# Mutating a minibinder against a Chloroflexota MOSC domain protein

The target was a MOSC domain-containing protein from a Chloroflexota bacterium, possibly a single domain of it. Its site combined strands bearing charged and small nonpolar side chains with neighboring loops, one rich in aspartate. A 63-residue minibinder faced it mainly through helices 2 and 4. Nothing was measured experimentally: all structures and binding effects were computed predictions.

Target sequence: MSNQSGRVEAIFLVAENGKAAHEVQSVAAHAGRGLEGDRHFDDADSCDITLIEAEAIERQNAEHGIVLNQGDPRRQVVVRGIDLGQFIGQRFHVGEIECEGEERCEPCNHLAGVIGTEVVKLKALVHTGLRASIVKGGTIRPGDAVGLTVSAGAAERS

Starting binder: QSEVYRALNASKSFLEALAKIREFVKTEPAEYILESISNMEDFSEEEKMALRGRAEKFARANQ

A model of the two together, with the target as the first chain:
């Protein structure tokens, strides 16, 4: 599984605080700034990009009591077929853009409050999701490949 | 070369540099931090652009 490759399944943006997430068919990603059109673009307290495994949402929905649409967790990029945890501290690509993984974006009491439940009921989202920096910008689209960047393009300081 | 430059230039990874920038914005003028990033030797121009973008965001949070 060390060379696992995934794909972007869907992209969701939240245009302003208080608005519902909406699905888009492409988004411009700006290095160090975030995703264009999202409330967190150039937001001082936010990472550049958030991602979540589609399988994590599916596992959460398999538990009784909560049913989430893919946009409900409010992670921007839904990916399938890859464990995002391997990207923590690593360079990875999303189509033509390059990112470096910062940390998991696990559920918390604040998120549980927003979606009207208790955090203990979001067990399947524990150890899922990823906050990341955008190192090289570009456009993201559904179908884009997701995987570790081979060392030639993202050398640790030589 | 400034103290900021020397610390940033010694970073072993993008995330190490980023962590230092997050701390430097609390005590240093943003202009010095941005110039120091621009002069880093072992990072690509794309990486420096990303670090400058993040530095600007952090600096706004500390106004």

Each mutant was made from the best design so far and compared with it.

## Leu18→Pro

Leu18→Pro was predicted to bind much more weakly. Leucine had only grazed the target's Glu102 and Ser133, yet the mutant had no reliable placement. Proline lacks a backbone NH, so it probably disrupted helix 2.

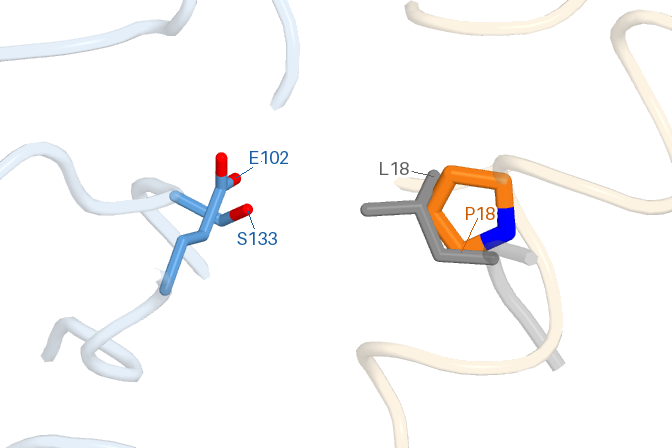
Leu18→Pro near the target's Glu102 and Ser133, with the old side chain gray, the new one orange and target residues blue. Dashes in these pictures mark polar contacts in a single prediction; the description keeps to bonds found in a majority of the models.

## Phe43→Leu

With Phe43→Leu, the model indicated weaker binding. Neither side chain in this binder loop held a steady target contact, leaving the result unexplained by the interface.

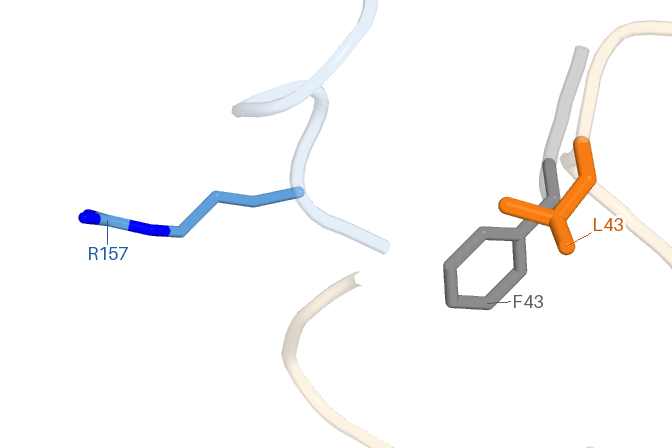
Phe43→Leu near the target's Arg157.

## Arg60→Asn

Arg60→Asn, in helix 4, was expected to bind far more weakly. Arginine had formed a salt bridge with the target's Asp42 and hydrogen-bonded to its backbone. Short, neutral asparagine presumably could not replace that grip, and the binder's position became uncertain.

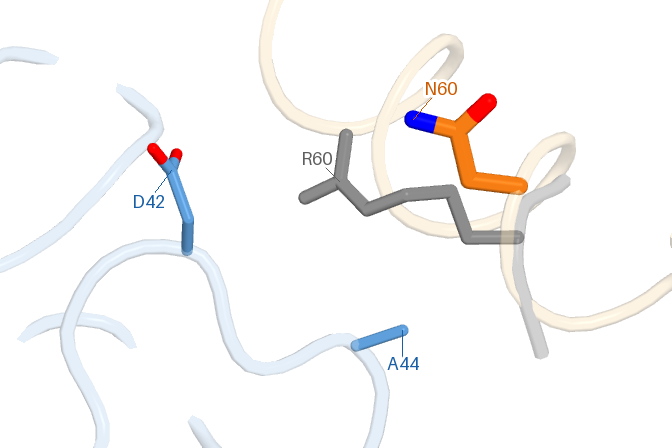
Arg60→Asn beside the target's Asp42 and Ala44.

## Arg22→Lys and Glu46→Asp

Together, Arg22→Lys and Glu46→Asp were predicted to bind more tightly. Position 22, in helix 2, had no lasting target contact either way, while both acids at 46, in helix 4, rested against the target's Lys136. The contacts offered no explanation, but both mutations were carried forward.

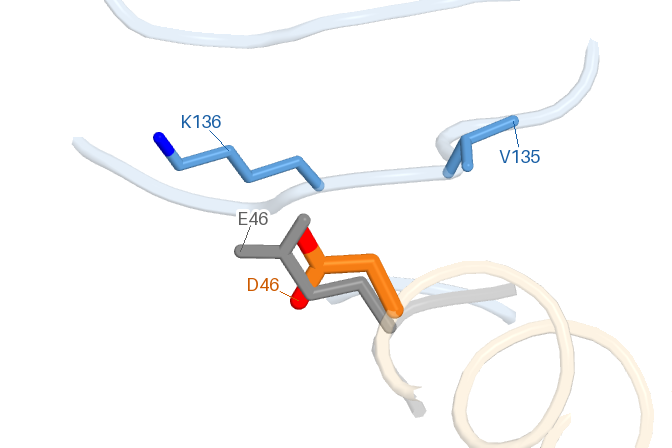
Glu46→Asp beside the target's Val135 and Lys136.

## Phe14→Leu and Ala61→Gly

Combining Phe14→Leu with Ala61→Gly gave much weaker predicted binding, with no dependable docking. The helix 2 phenylalanine had lain across the target's Glu100, Ser133 and Val135, whereas Ala61 merely brushed the target's Ala44 and Asp45. Leucine may have covered too little surface, or glycine may have loosened the end of helix 4.

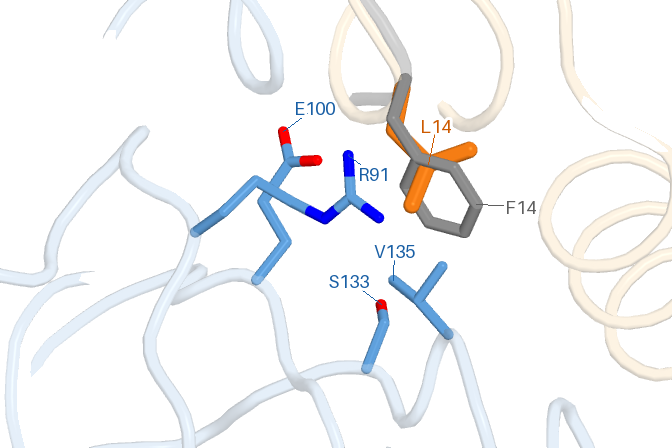
Phe14→Leu among the target's Arg91, Glu100, Ser133 and Val135.

## Glu47→Asp

The Glu47→Asp mutant was computed to bind more weakly. From helix 4, glutamate had paired with the target's Arg91 and Arg157 and leaned on Val135. Aspartate kept only the Arg91 bridge, and the binder's Ala50 lost touch with the target's Ala31. With charge unchanged, the missing methylene suggested a problem of reach.

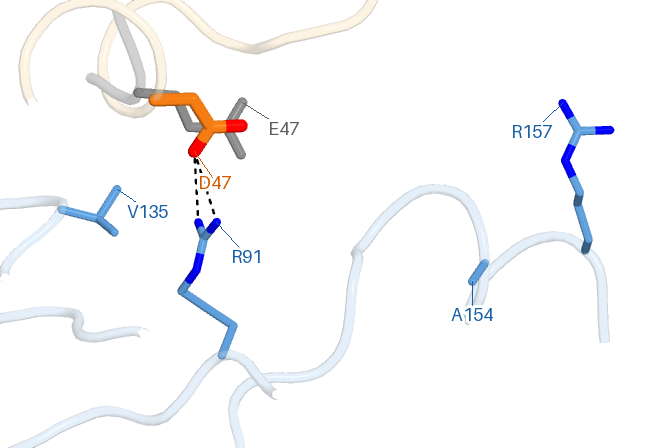
Glu47→Asp with the target's Arg91, Val135, Ala154 and Arg157.

## Ser13→Ala and Lys57→Glu

Ser13→Ala with Lys57→Glu was predicted to bind far more weakly. The loop serine had hardly met the target's Arg157. Lys57, in helix 4, had formed a salt bridge with the target's Asp48 and hydrogen bonds to the Arg33 and Ser46 backbones. No convincing complex emerged, plausibly because glutamate brought negative charge into an acidic patch, although neither mutation was isolated.

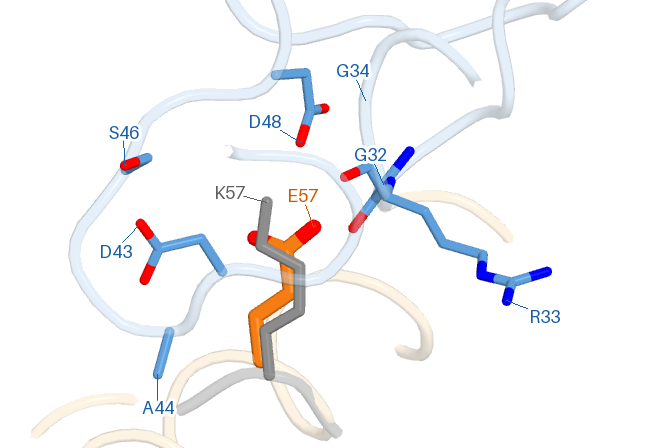
Lys57→Glu laid onto the earlier design's pose, near the target's Arg33, Asp43, Ser46 and Asp48.

## Ala50→Tyr and Lys57→Tyr

Much weaker binding was also predicted for Ala50→Tyr plus Lys57→Tyr. Ala50, in helix 4, had nestled against the target's Ala31 and Val135, where a ring might not fit, and tyrosine at 57 gave up the charge facing the target's Asp48. Either could explain why the binder found no clear seat.

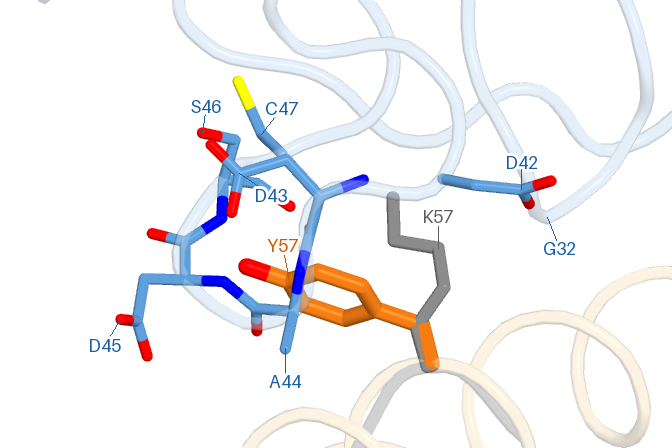
Lys57→Tyr laid onto the earlier design's pose, beside the target's Gly32 and Asp42 through Cys47.

## Asp42→Glu and Glu47→Asp

The binder carrying Asp42→Glu and Glu47→Asp was expected to bind more weakly. Its loop residue 42 exchanged a backbone hydrogen bond to the target's Arg157 for glancing contacts there. Asp47 again bridged only the target's Arg91, while the binder's Asp46 and Ala50 lost their packing against Lys136 and Ala31, respectively. Asp47 alone had already been unfavorable, so Glu42's contribution was unclear.

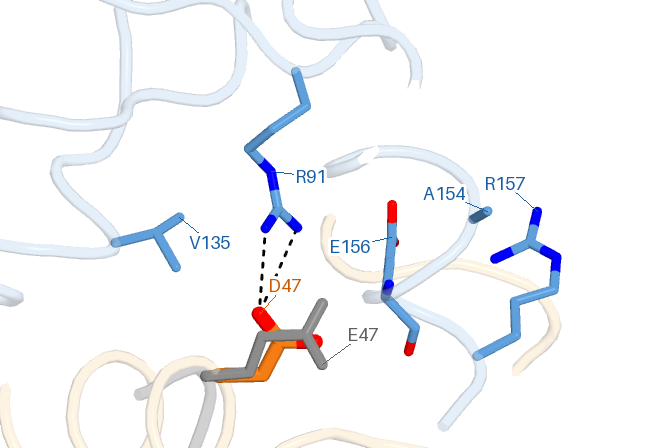
Glu47→Asp near the target's Arg91, Val135, Glu156 and Arg157.

## Asp42→Asn and Glu47→Ala

Pairing Asp42→Asn with Glu47→Ala in the binder led to far weaker computed binding and an unresolved binding mode. Both acids had engaged the target's Arg157, residue 42 through a backbone hydrogen bond. Alanine at 47 could not retain even the bridge to the target's Arg91, making it the likelier cause.

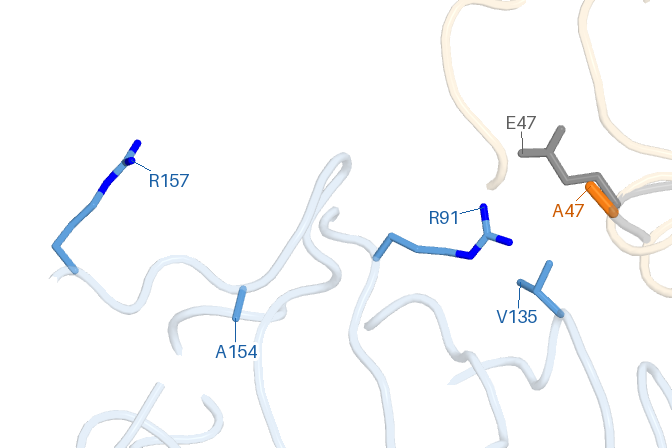
Glu47→Ala facing the target's Arg91, Val135, Ala154 and Arg157.

## Leu15→Lys and Lys57→Tyr

Leu15→Lys alongside Lys57→Tyr was predicted to bind much more weakly. Leu15, in helix 2, had rested on the target's Glu100 and Glu102, seemingly suitable partners for lysine, but the mutant could not be placed reliably. Losing Lys57's salt bridge and hydrogen bonds may have outweighed any benefit.

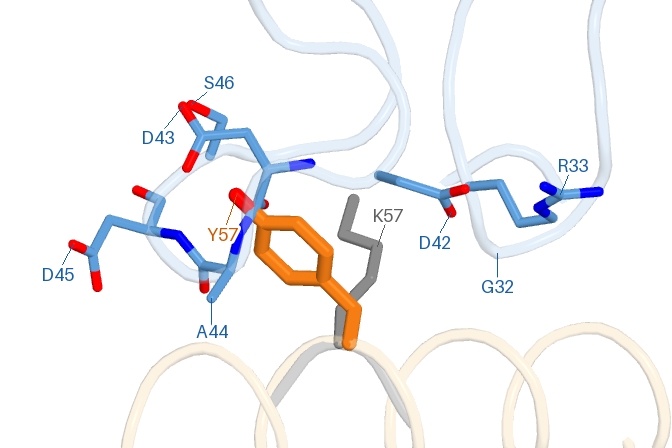
Lys57→Tyr laid onto the earlier design's pose, near the target's Arg33, Asp42, Asp43 and Ser46.

## Leu15→Ile and Arg60→His

For Leu15→Ile with Arg60→His, modelled binding was far weaker and the orientation doubtful. Isoleucine altered the shape presented to the target's Glu100 and Glu102. Histidine, shorter than arginine and mostly neutral, probably surrendered the bridge to the target's Asp42, echoing the asparagine mutant.

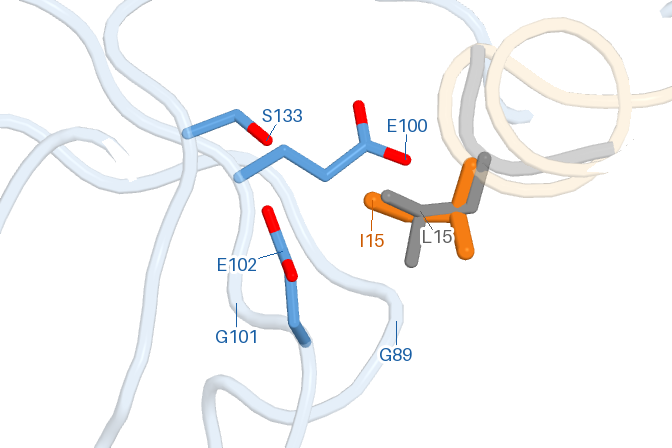
Leu15→Ile near the target's Gly89, Glu100, Glu102 and Ser133.

## Phe14→Met and Arg54→Tyr

The Phe14→Met and Arg54→Tyr mutant was expected to bind much more weakly. Arg54, in helix 4, had bridged the target's Asp48 and Glu102 and hydrogen-bonded to Ser133 and the Gly32 backbone. Tyrosine removed that charge while methionine removed the flat ring at 14, and either might have caused the lack of a credible docking.

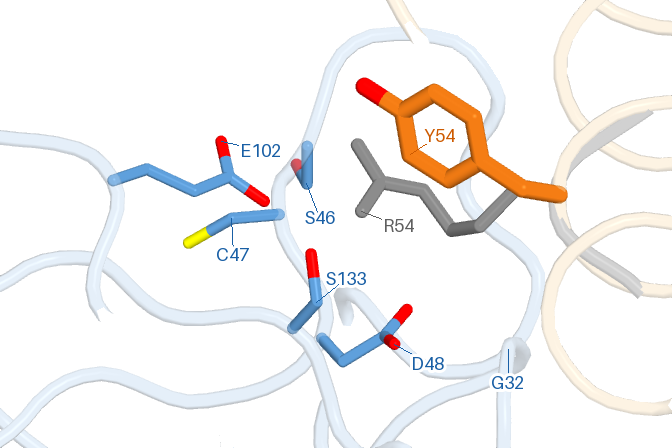
Arg54→Tyr laid onto the earlier design's pose, among the target's Gly32, Asp48, Glu102 and Ser133.

## Leu15→Ser and Asp42→Asn

Introducing Leu15→Ser and Asp42→Asn gave a binder predicted to bind more tightly. Where leucine had simply leaned on the target's glutamates, serine made hydrogen bonds to Glu100, one involving backbone. Asn42 only skimmed the target's Arg157, without the earlier hydrogen bond. A small hydroxyl plausibly suited this acidic surface, though the credit could not be divided. Both mutations were kept.

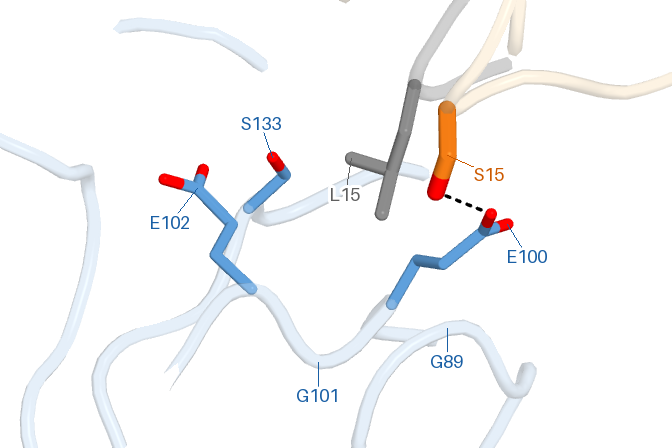
Leu15→Ser beside the target's Glu100, Gly101, Glu102 and Ser133.

## Met49→Phe

Tighter binding was predicted for Met49→Phe. The helix 4 methionine had made no consistent target contact, whereas phenylalanine settled against the target's Ala31, probably extending the nonpolar patch beside the binder's Ala50. This became the best design so far.

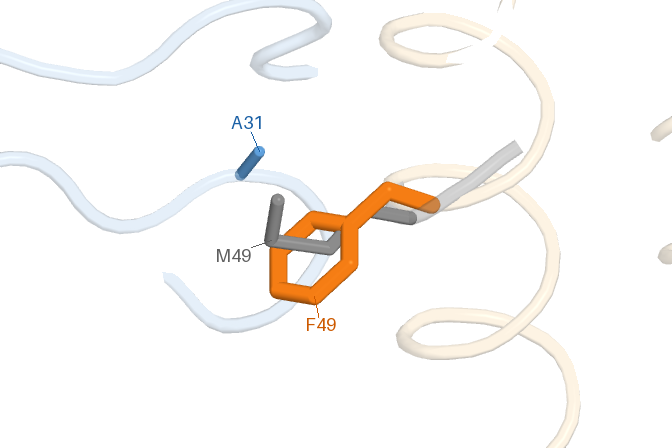
Met49→Phe next to the target's Ala31.

## Glu47→Asp and Glu56→Phe

Glu47→Asp combined with Glu56→Phe was computed to bind far more weakly. Asp47 again held the target's Arg91 but not Arg157, and position 56, in helix 4, engaged the target in neither form. Also gone were the binder's Ala50 packing on Ala31, Lys57's hydrogen bond to Ser46, and one that Asn42 had by then made to Arg157. The drop exceeded that for Asp47 alone, perhaps reflecting Phe56 or the changed background.

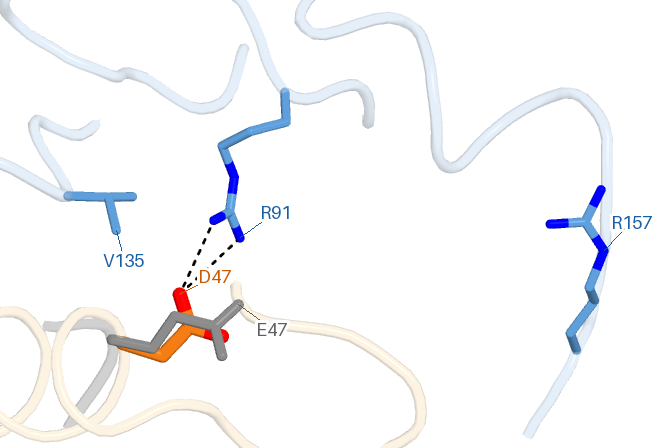
Glu47→Asp opposite the target's Arg91, Val135 and Arg157.

## Ala10→Ser and Arg54→Glu

With Ala10→Ser and Arg54→Glu, the binder was predicted to bind more weakly. Position 10, in helix 1, stayed out of steady contact. Glu54 still touched the target's Gly32 but lost both salt bridges and sat near the like-charged Asp48, probably an unfavorable encounter. The binder's Lys57 traded backbone partners Arg33 and Ser46 for Gly32, and Arg60 lost its hydrogen bond, while Asp46 and Glu47 gained some packing.

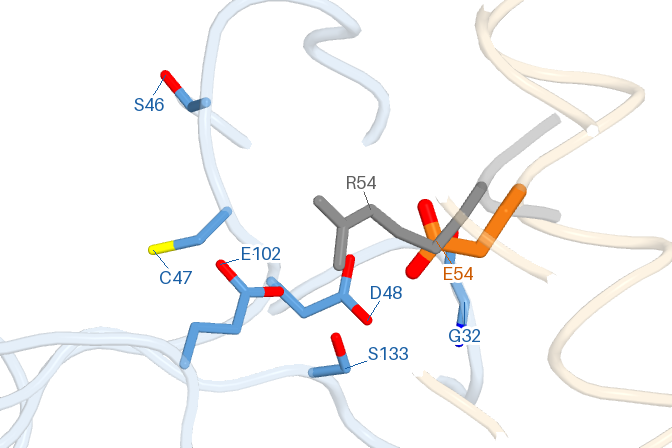
Arg54→Glu among the target's Gly32, Asp48, Glu102 and Ser133.

## Asn39→Lys

Asn39→Lys was expected to bind about as tightly as the best design so far. Neither side chain at this helix 3 position engaged the target steadily, and the mutation was not retained.

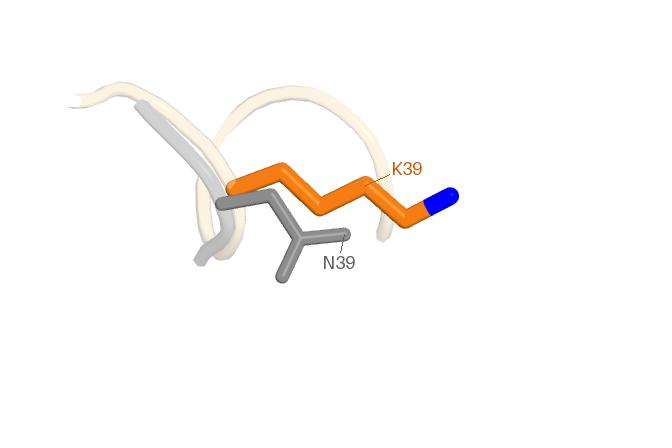
Asn39→Lys, with no target residue close enough to draw.

## The resulting design

The best design overall carried Leu15→Ser, Arg22→Lys, Asp42→Asn, Glu46→Asp and Met49→Phe. It was predicted to bind much more tightly than the starting binder, through a confidently modelled interface.

Final binder: QSEVYRALNASKSFSEALAKIKEFVKTEPAEYILESISNMENFSEDEKFALRGRAEKFARANQ

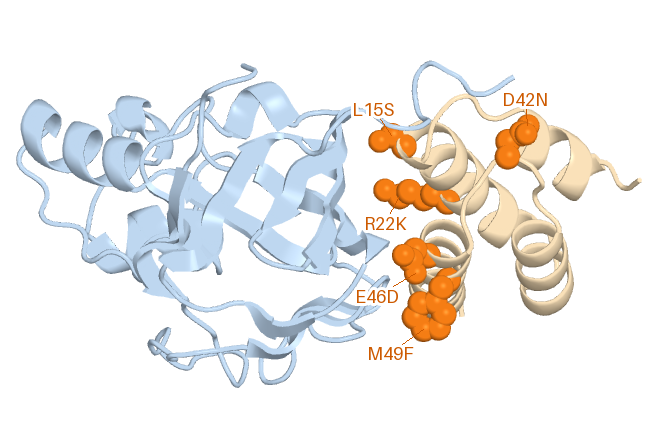
The whole final complex, with the target pale blue, the binder pale orange and side chains differing from the start as orange spheres.

## What this target wants from a binder

The predictions favored matching charge with sufficient reach along helix 4. The binder's Arg54, Lys57 and Arg60 supplied long, positive side chains to the target's Asp48, Glu102 and Asp42, while Glu47 spanned the target's Arg91 and Arg157. Single mutations supported positions 47 and 60; evidence for 54 and 57 came from pairs.

Around those charges, the models favored phenylalanine at binder position 49 against the target's Ala31. Less certainly, they favored an aromatic ring at 14 and a small alanine at 50, both over the target's Val135, and serine at 15 to bond with Glu100. The binder's Phe43, which finally lay against the target's Arg157, also appeared worth keeping.

The predictions argued against shortening Glu47, neutralizing or reversing the three positive charges, and putting proline within helix 2.